Q: What chemical problem does this site on the Neorickettsia endonuclease pose for an antibody?

A: It combines an arginine-rich strand and loop, a cluster of glutamates and exposed hydrophobic side chains. A binder has to accommodate both charges while covering the greasy surface.

Q: The target sequence is: MLKRSYRRSLNDLVGRLAEMIVALHLSIKGYMLLCRRYRNPYCELDLVCAKHEVLLFAEVKFRSSLQAVETMVDYARMEKMYPASEIFCTEFELYYRFERIFKVFLITPSVLQIITL

The starting antibody Fv, numbered sequentially along each chain, is: VH: EVQLVQSGAEVKKPGASVKVSCKASGYTSPIAILHWVRQAPGQGLEWIGGILLNWNDAKYRQKFQGRVTMTADTSTSTVYMELSSLRSEDTAVYYCARFPTNYSSDDDPADTAVWGQGTLVTVSS VL: DVQVTQSPSSLSASVGDRVTITCRSSQSVYERYGYTRLSWYLHKPGKAPQLLIYEVSNRASGVPDRFSGSGSGTDFTLTISSLQPEDFATYYCMQKRGTRVTFGQGTKVEIK

Backbone model:
């Protein structure tokens, strides 16, 4: 019971660290961070960023080692990302004219992998 | 926590303009919308407009279109509302505010409602 | 523009009474994906408005359980199950649609 609670805390901390690393990476690439862990009744988006007229929706995954691309893609979550992006753009009409890009960022101790959806 | 601090009371003559400021202290989300609402004596709350901070993108109630301009200075986290061609019926307390949303994020809880202290604008001859 | 009408404009009530205030929108408040951005505020003279209910039925932090919200489409209700002395005030519903906001005209709740 205590082991389980401790492991959940550690996983959340690692996930937040991974998100911070990706946010920093995107900031260096010229993206402005709009929000972190955007939540609505339909889904959660890990990071939302903007650069010029591009709106980037990023999912962040941490793994202890490299994995095949197929195992990093959650098709059920991908089906939810687009409706969530519509909800985001409905709140802020300006972003409706932005091009939307969806990416998955995999963080390992040695590598950052980027998969464009 | 976010606090909204407004500029002081103003007395203006009909036909003049007034510019009220609203400074956000504390954390301000890049996607925050700041709204202006007024209440004339004996009247209800009336929305004037709202501005998306980082993009200087403003929407106004049709009644005020052409007389109101909202701007933002992101370097100072300050929003301005300028109302021109003032009339006696523009006498009111003017508030800036953040309203609740249908979403939350690490930076912006859904139940965020913050109001400035209000700025009395009096228009008299 | 969306118009929002509250009913009644004023009412007299005693401490302990159940109070119901309604808010009607000229257009459905549904956004794509079914979520409604309607809020209720309490406002006393000399103070900033206080949020009571957001997104139709969610109580804001620190708001007593006697306040509840309900409704859908164009019709919404604020209910105070047992009116307290501090609840005598003017109540406003507020609808958001994108950036645009509309307040109801207000309902003044008085002691009688």
């Amino acid at each position: 019971m205590l082991k389980r609670s401790y492991r959940r805390s550690l996983n959340d901390l690692v996930g937040r660290l991974a998100e911070m690393i990706v946010a920093l990476h995107l900031s260096i690439k010229g993206y402005m961070l709009l929000c972190r862990r955007y939540r609505n009744p339909y889904c959660e988006l890990d990071l939302v960023c903007a650069k010029h007229e591009v709106l980037l929706f990023a999912e962040v995954k941490f793994r202890s080692s490299l994995q095949a691309v197929e195992t990093m893609v959650d098709y059920a979550r991908m089906e939810k990302m687009y409706p969530a992006s519509e909800i985001f753009c409905t709140e802020f009409e300006l972003y409706y004219r932005f091009e939307r890009i969806f990416k998955v960022f995999l963080i390992t101790p040695s590598v950052l992998q980027i998969i464009t959806l | 926590e976010v606090q909204l601090v407004q500029s002081g009371a103003e007395v203006k003559k009909p036909g003049a303009s007034v510019k009220v400021s609203c400074k956000a202290s504390g954390y301000t989300s890049p996607i925050a919308i700041l709204h202006w609402v007024r209440q004339a004596p004996g009247q209800g709350l009336e929305w004037i407009g709202g501005i998306l901070l980082n993009w200087n993108d403003a929407k106004y109630r049709q009644k005020f279109q052409g007389r109101v301009t909202m701007t933002a200075d992101t370097s100072t986290s300050t929003v301005y509302m300028e109302l021109s061609s003032l009339r006696s019926e523009d006498t009111a307390v003017y508030y800036c505010a953040r309203f609740p949303t249908n979403y939350s994020s690490d930076d912006d809880p859904a139940d965020t409602a913050v109001w400035g202290q209000g700025t009395l604008v009096t228009v008299s001859s | 523009d969306v118009q929002v009408t509250q009913s009644p404009s004023s009412l007299s009530a005693s401490v302990g009474d159940r109070v119901t205030i309604t808010c009607r929108s000229s257009q459905s408040v549904y956004e794509r994906y079914g979520y409604t951005r309607l809020s209720w505020y309490l406002h006393k003279p000399g103070k900033a408005p206080q949020l009571l209910i957001y997104e139709v039925s969610n109580r804001a932090s620190g708001v007593p359980d006697r306040f509840s919200g309900s409704g859908s489409g164009t019709d919404f209700t604020l209910t105070i199950s047992s009116l307290q002395p501090e609840d005598f005030a003017t109540y406003y519903c507020m609808q958001k649609r994108g950036t645009r906001v509309t307040f109801g005209q207000g309902t003044k709740v008085e002691i009688k």

How are designs compared?

A: Each is set against the baseline, the best design so far. Both the structures and the binding verdicts drawn from them are computed, not measured.

Q: What does heavy-chain isoleucine 31 to leucine do?

A: It outperforms the start in silico and becomes the baseline. Both side chains at this CDR-H1 position rest against target Leu34, Cys35, Phe88 and Phe92. With the partners unchanged, leucine's branching may simply fit this hydrophobic patch better.

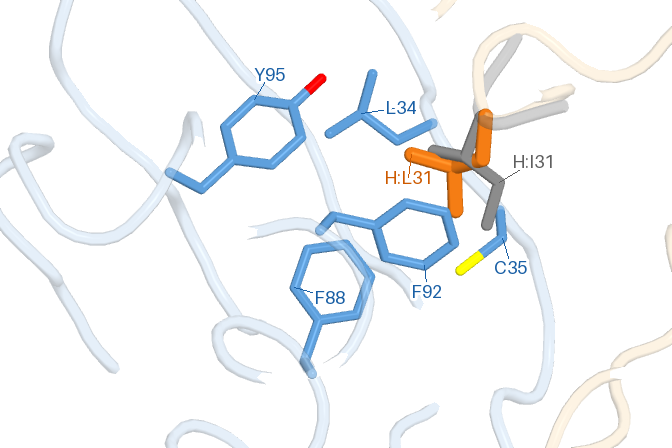
Heavy-chain isoleucine 31 (gray) to leucine (orange), with target Leu34, Cys35, Phe88, Phe92 and Tyr95 in blue. Throughout, dashed lines are the polar contacts of just the one model drawn; the description keeps to bonds found in a majority of the models.

Q: And heavy-chain serine 104 to proline, in CDR-H3?

A: Predicted binding is much stronger, and the swap is kept. Proline retains the backbone hydrogen bond with target Arg39 and adds packing against it, while heavy-chain Asn102 gains a hydrogen bond to target Glu91. The ring plausibly holds the loop in a suitable shape.

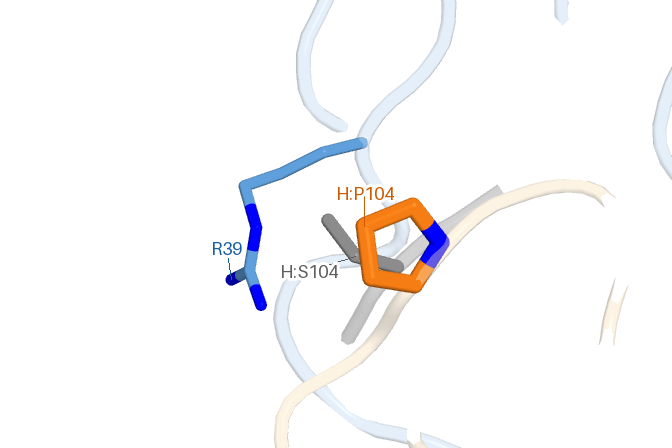
Heavy-chain serine 104 to proline, beside target Arg39.

Q: What about heavy-chain aspartate 57 to serine, in CDR-H2?

A: Predicted binding is about the same, so the baseline stands. Aspartate leans on target Leu94, whereas serine only grazes it. That contact may matter little, or new packing elsewhere may compensate.

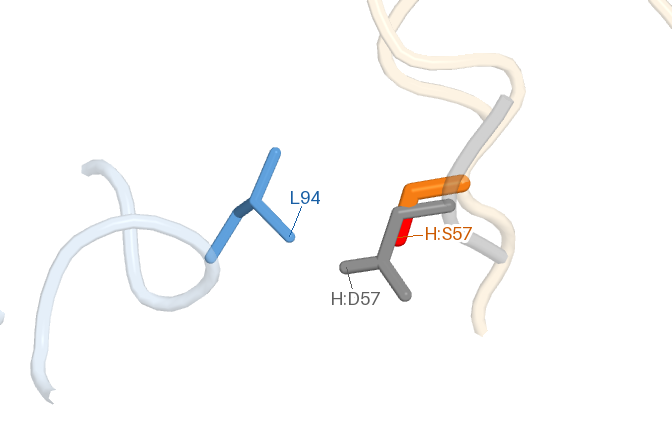
Heavy-chain aspartate 57 to serine, beside target Leu94.

Q: How does light-chain glycine 98 to tyrosine fare?

A: It underperforms in silico and is dropped. This CDR-L3 glycine skims target Thr90, Glu91 and Glu93. Tyrosine settles against Thr90, but heavy-chain Asp107 loses contact with target Cys35, so the bulk may disturb the fit elsewhere.

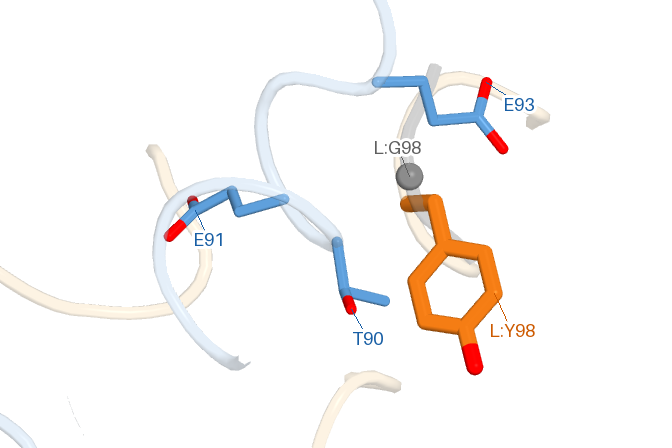
Light-chain glycine 98 to tyrosine, near target Thr90, Glu91 and Glu93.

Q: Suppose heavy-chain leucine 31 to isoleucine comes with light-chain threonine 99 to serine?

A: That design is a poorer predicted binder, and neither swap stays. Isoleucine lacks the contact with target Tyr95 that leucine makes in this baseline, while serine preserves threonine's hydrogen bond to target Glu93. This fits the earlier preference for leucine, though serine may share the blame.

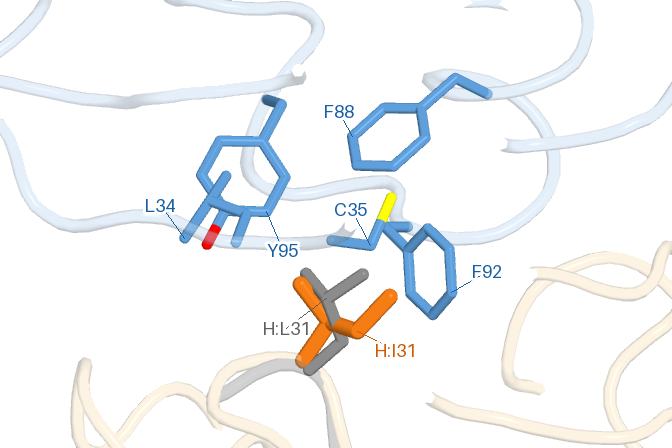
Heavy-chain leucine 31 to isoleucine, among target Leu34, Phe88, Phe92 and Tyr95.

Q: What happens with heavy-chain proline 104 to aspartate?

A: It is predicted to diminish binding sharply, so proline stays. Aspartate keeps the backbone bond and even forms a salt bridge with target Arg39, but heavy-chain Asn102 loses its hold on target Glu91. Loop shape seems to outweigh the added charge pair.

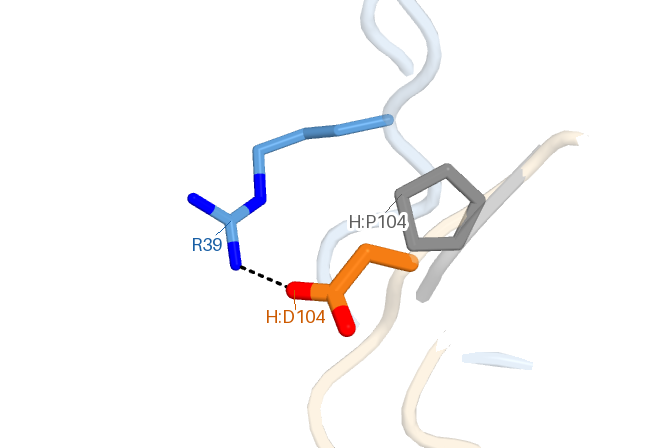
Heavy-chain proline 104 to aspartate, beside target Arg39.

Q: And heavy-chain proline 30 to tyrosine?

A: It ties with the baseline in silico and is not adopted. Either CDR-H1 residue lies against target Met32 and Leu34, so the larger ring finds no new partner.

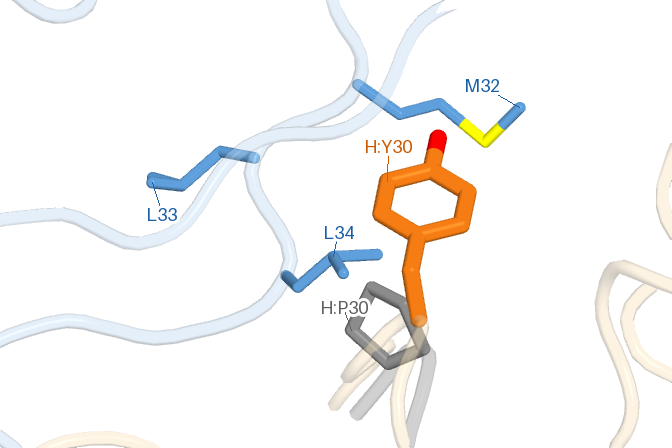
Heavy-chain proline 30 to tyrosine, along target Met32, Leu33 and Leu34.

Q: What of two heavy-chain swaps together, leucine 52 to tyrosine and tryptophan 55 to phenylalanine?

A: The pair is predicted to boost binding, giving a new baseline. In CDR-H2, Tyr52 keeps leucine's contact with target Leu94, reaches Phe92 and hydrogen-bonds to the Glu93 backbone. Heavy-chain Phe55 stays on target Leu94 and gains Met32, giving up tryptophan's contacts with Tyr95 and Phe98. Tyrosine's ring and hydroxyl may suit this partly polar surface, but neither swap can be credited alone.

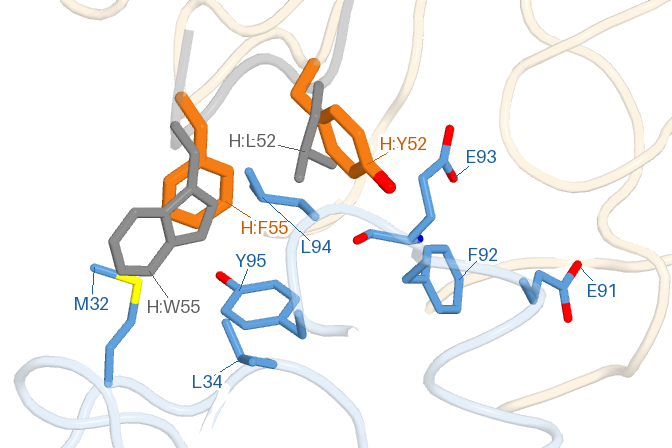
Heavy-chain leucine 52 to tyrosine and tryptophan 55 to phenylalanine, with target Met32, Phe92, Glu93, Leu94 and Tyr95.

Q: On this baseline, what does heavy-chain proline 104 to aspartate do?

A: Predicted binding is again far weaker, and proline remains. The backbone bond to target Arg39 survives, but the packing goes and no salt bridge replaces it. Heavy-chain Thr101 and Tyr103 also lose contacts, consistent with proline organizing the loop.

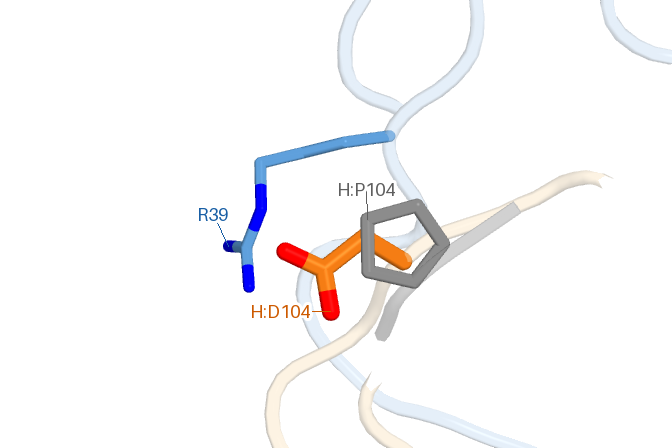
Heavy-chain proline 104 to aspartate, next to target Arg39.

Q: How about heavy-chain aspartate 57 to lysine?

A: The prediction hardly moves, and the baseline holds. Lysine touches target Leu94 just as aspartate does. Target Glu93 gains a salt bridge with heavy-chain Lys59 but loses a hydrogen bond from light-chain Thr99, possibly an even trade.

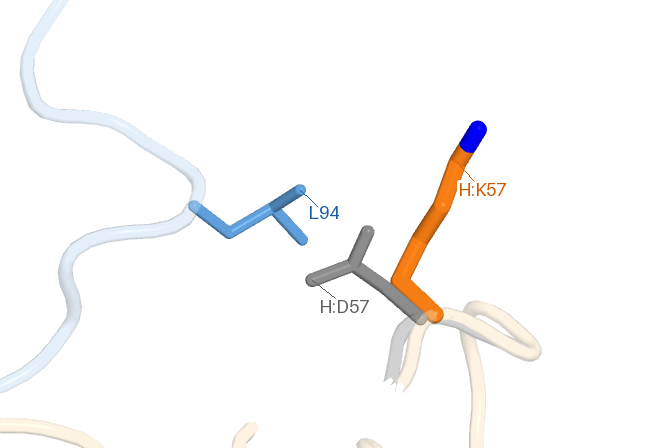
Heavy-chain aspartate 57 to lysine, beside target Leu94.

Q: And heavy-chain threonine 101 to arginine, in CDR-H3?

A: It is a comparable predicted binder, so threonine stays. Simple packing against target Glu91 gives way to a salt bridge with it and contact with Phe92. The contacts do not explain why this brings no gain.

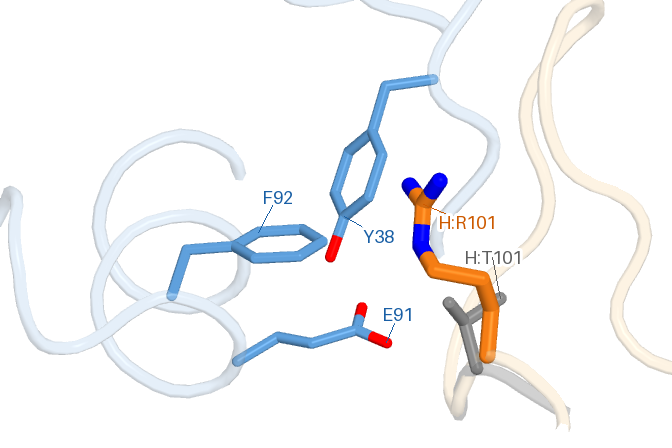
Heavy-chain threonine 101 to arginine, near target Tyr38, Glu91 and Phe92.

Q: What does heavy-chain asparagine 102 to proline give?

A: Weaker predicted binding, so it is set aside. Proline touches target Glu91, but the backbone hydrogen bonds to that glutamate from heavy-chain positions 102 and 103 both disappear. Proline has no amide hydrogen to donate, a likely cause.

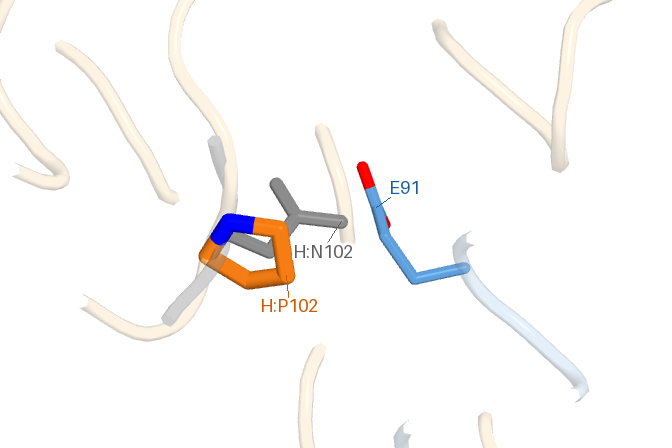
Heavy-chain asparagine 102 to proline, beside target Glu91.

Q: What about heavy-chain aspartate 57 to arginine?

A: It performs much like the baseline in silico and is not carried forward. Arginine also rests on target Leu94. Acidic, neutral and basic residues fare alike here, suggesting that charge matters little.

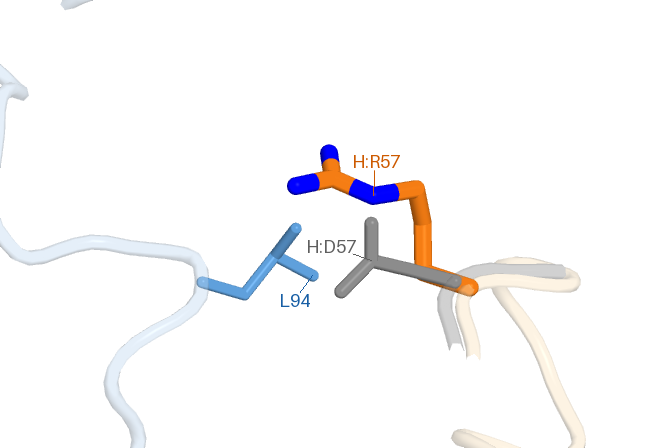
Heavy-chain aspartate 57 to arginine, beside target Leu94.

Q: And heavy-chain serine 105 to glutamate?

A: This design underperforms badly in silico and is discarded. Serine nestles against target Tyr38, whereas glutamate finds no consistent partner. The antibody shifts, and heavy-chain Thr101 and Asn102 lose contacts with target Glu91. Glutamate may be too long here, or repelled by neighbouring heavy-chain Asp106 and Asp107.

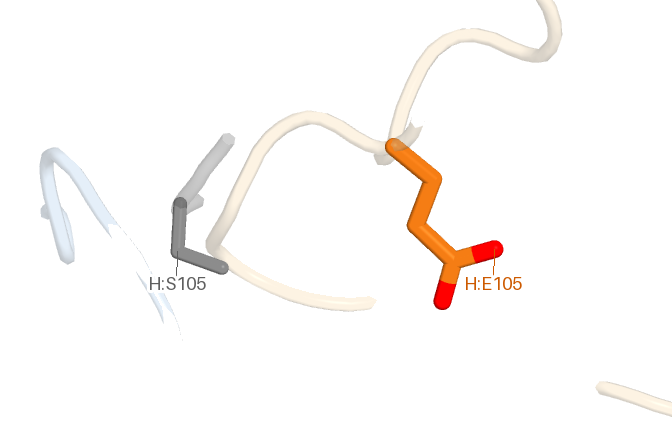
Heavy-chain serine 105 to glutamate, with the old binder overlaid on the new pose and no target residue near enough to draw.

Q: How does heavy-chain phenylalanine 55 to arginine compare?

A: Predicted binding is essentially unchanged, and phenylalanine stays. Arginine keeps the contact with target Leu94 and exchanges packing against Met32 for a hydrogen bond to Tyr95, which may balance out.

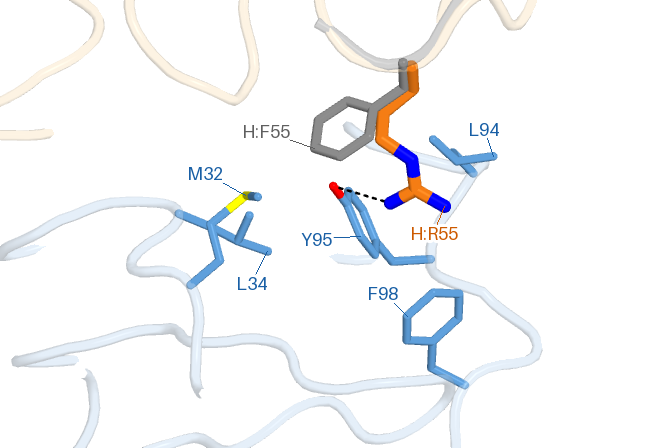
Heavy-chain phenylalanine 55 to arginine, near target Met32, Leu94 and Tyr95.

Q: What about heavy-chain tyrosine 52 to phenylalanine with heavy-chain proline 104 to tyrosine?

A: The result is a far poorer predicted binder, and neither swap is kept. In the baseline, these positions engage target Phe92, Glu93, Leu94 and Arg39, but the new design cannot be placed reliably, so its contacts are unknown. Losing the hydroxyl at 52, replacing the rigid proline, or both could be responsible.

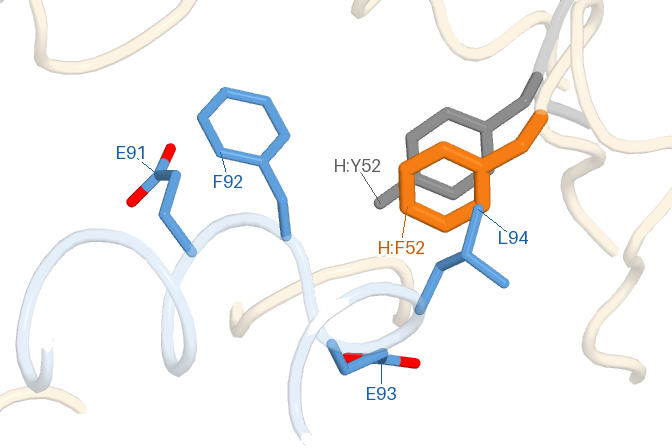
Heavy-chain tyrosine 52 to phenylalanine, with target Glu91, Phe92, Glu93 and Leu94.

Q: Which design ranks highest overall?

A: The one carrying heavy-chain Leu31, Tyr52, Phe55 and Pro104. It far outperforms the start in silico, with a confidently modelled interface. Its sequence is: VH: EVQLVQSGAEVKKPGASVKVSCKASGYTSPLAILHWVRQAPGQGLEWIGGIYLNFNDAKYRQKFQGRVTMTADTSTSTVYMELSSLRSEDTAVYYCARFPTNYPSDDDPADTAVWGQGTLVTVSS VL: DVQVTQSPSSLSASVGDRVTITCRSSQSVYERYGYTRLSWYLHKPGKAPQLLIYEVSNRASGVPDRFSGSGSGTDFTLTISSLQPEDFATYYCMQKRGTRVTFGQGTKVEIK

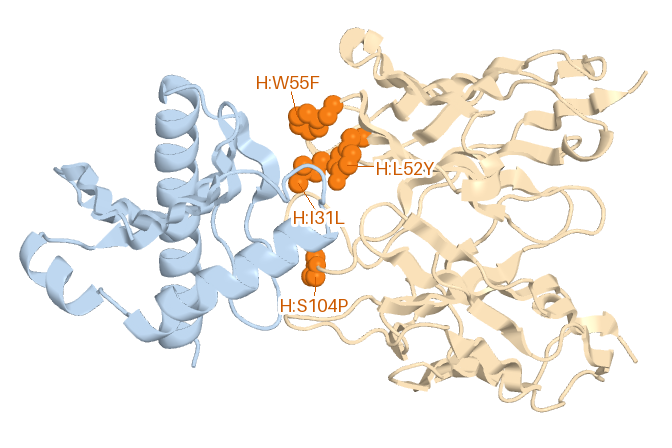
The whole complex, with the target pale blue, the binder pale orange and side chains that differ from the start as orange spheres.

Q: So what does this target want from a binder?

A: The predictions favor a CDR-H3 shaped to the arginine-rich stretch, with proline at heavy-chain 104, a small serine at 105 and a backbone at 102 able to hydrogen-bond to target Glu91. On the hydrophobic surface, they favor heavy-chain Leu31 and the pairing of Tyr52 with Phe55, although arginine also serves at 55.

Other modelled anchors are never varied. Heavy-chain Asp106 and Asp107 pair with target Arg16, Arg36 and Arg39, and light-chain Lys96 pairs with target Glu91. Heavy-chain Tyr103 and light-chain Tyr33 supply broad aromatic packing.

Heavy-chain 30, 57 and 101 tolerate the swaps tried. The predictions disfavor aspartate at heavy-chain 104, glutamate at 105, proline at 102 and tyrosine at light-chain 98. Preserving loop shape and backbone hydrogen bonds appears more useful here than adding salt bridges.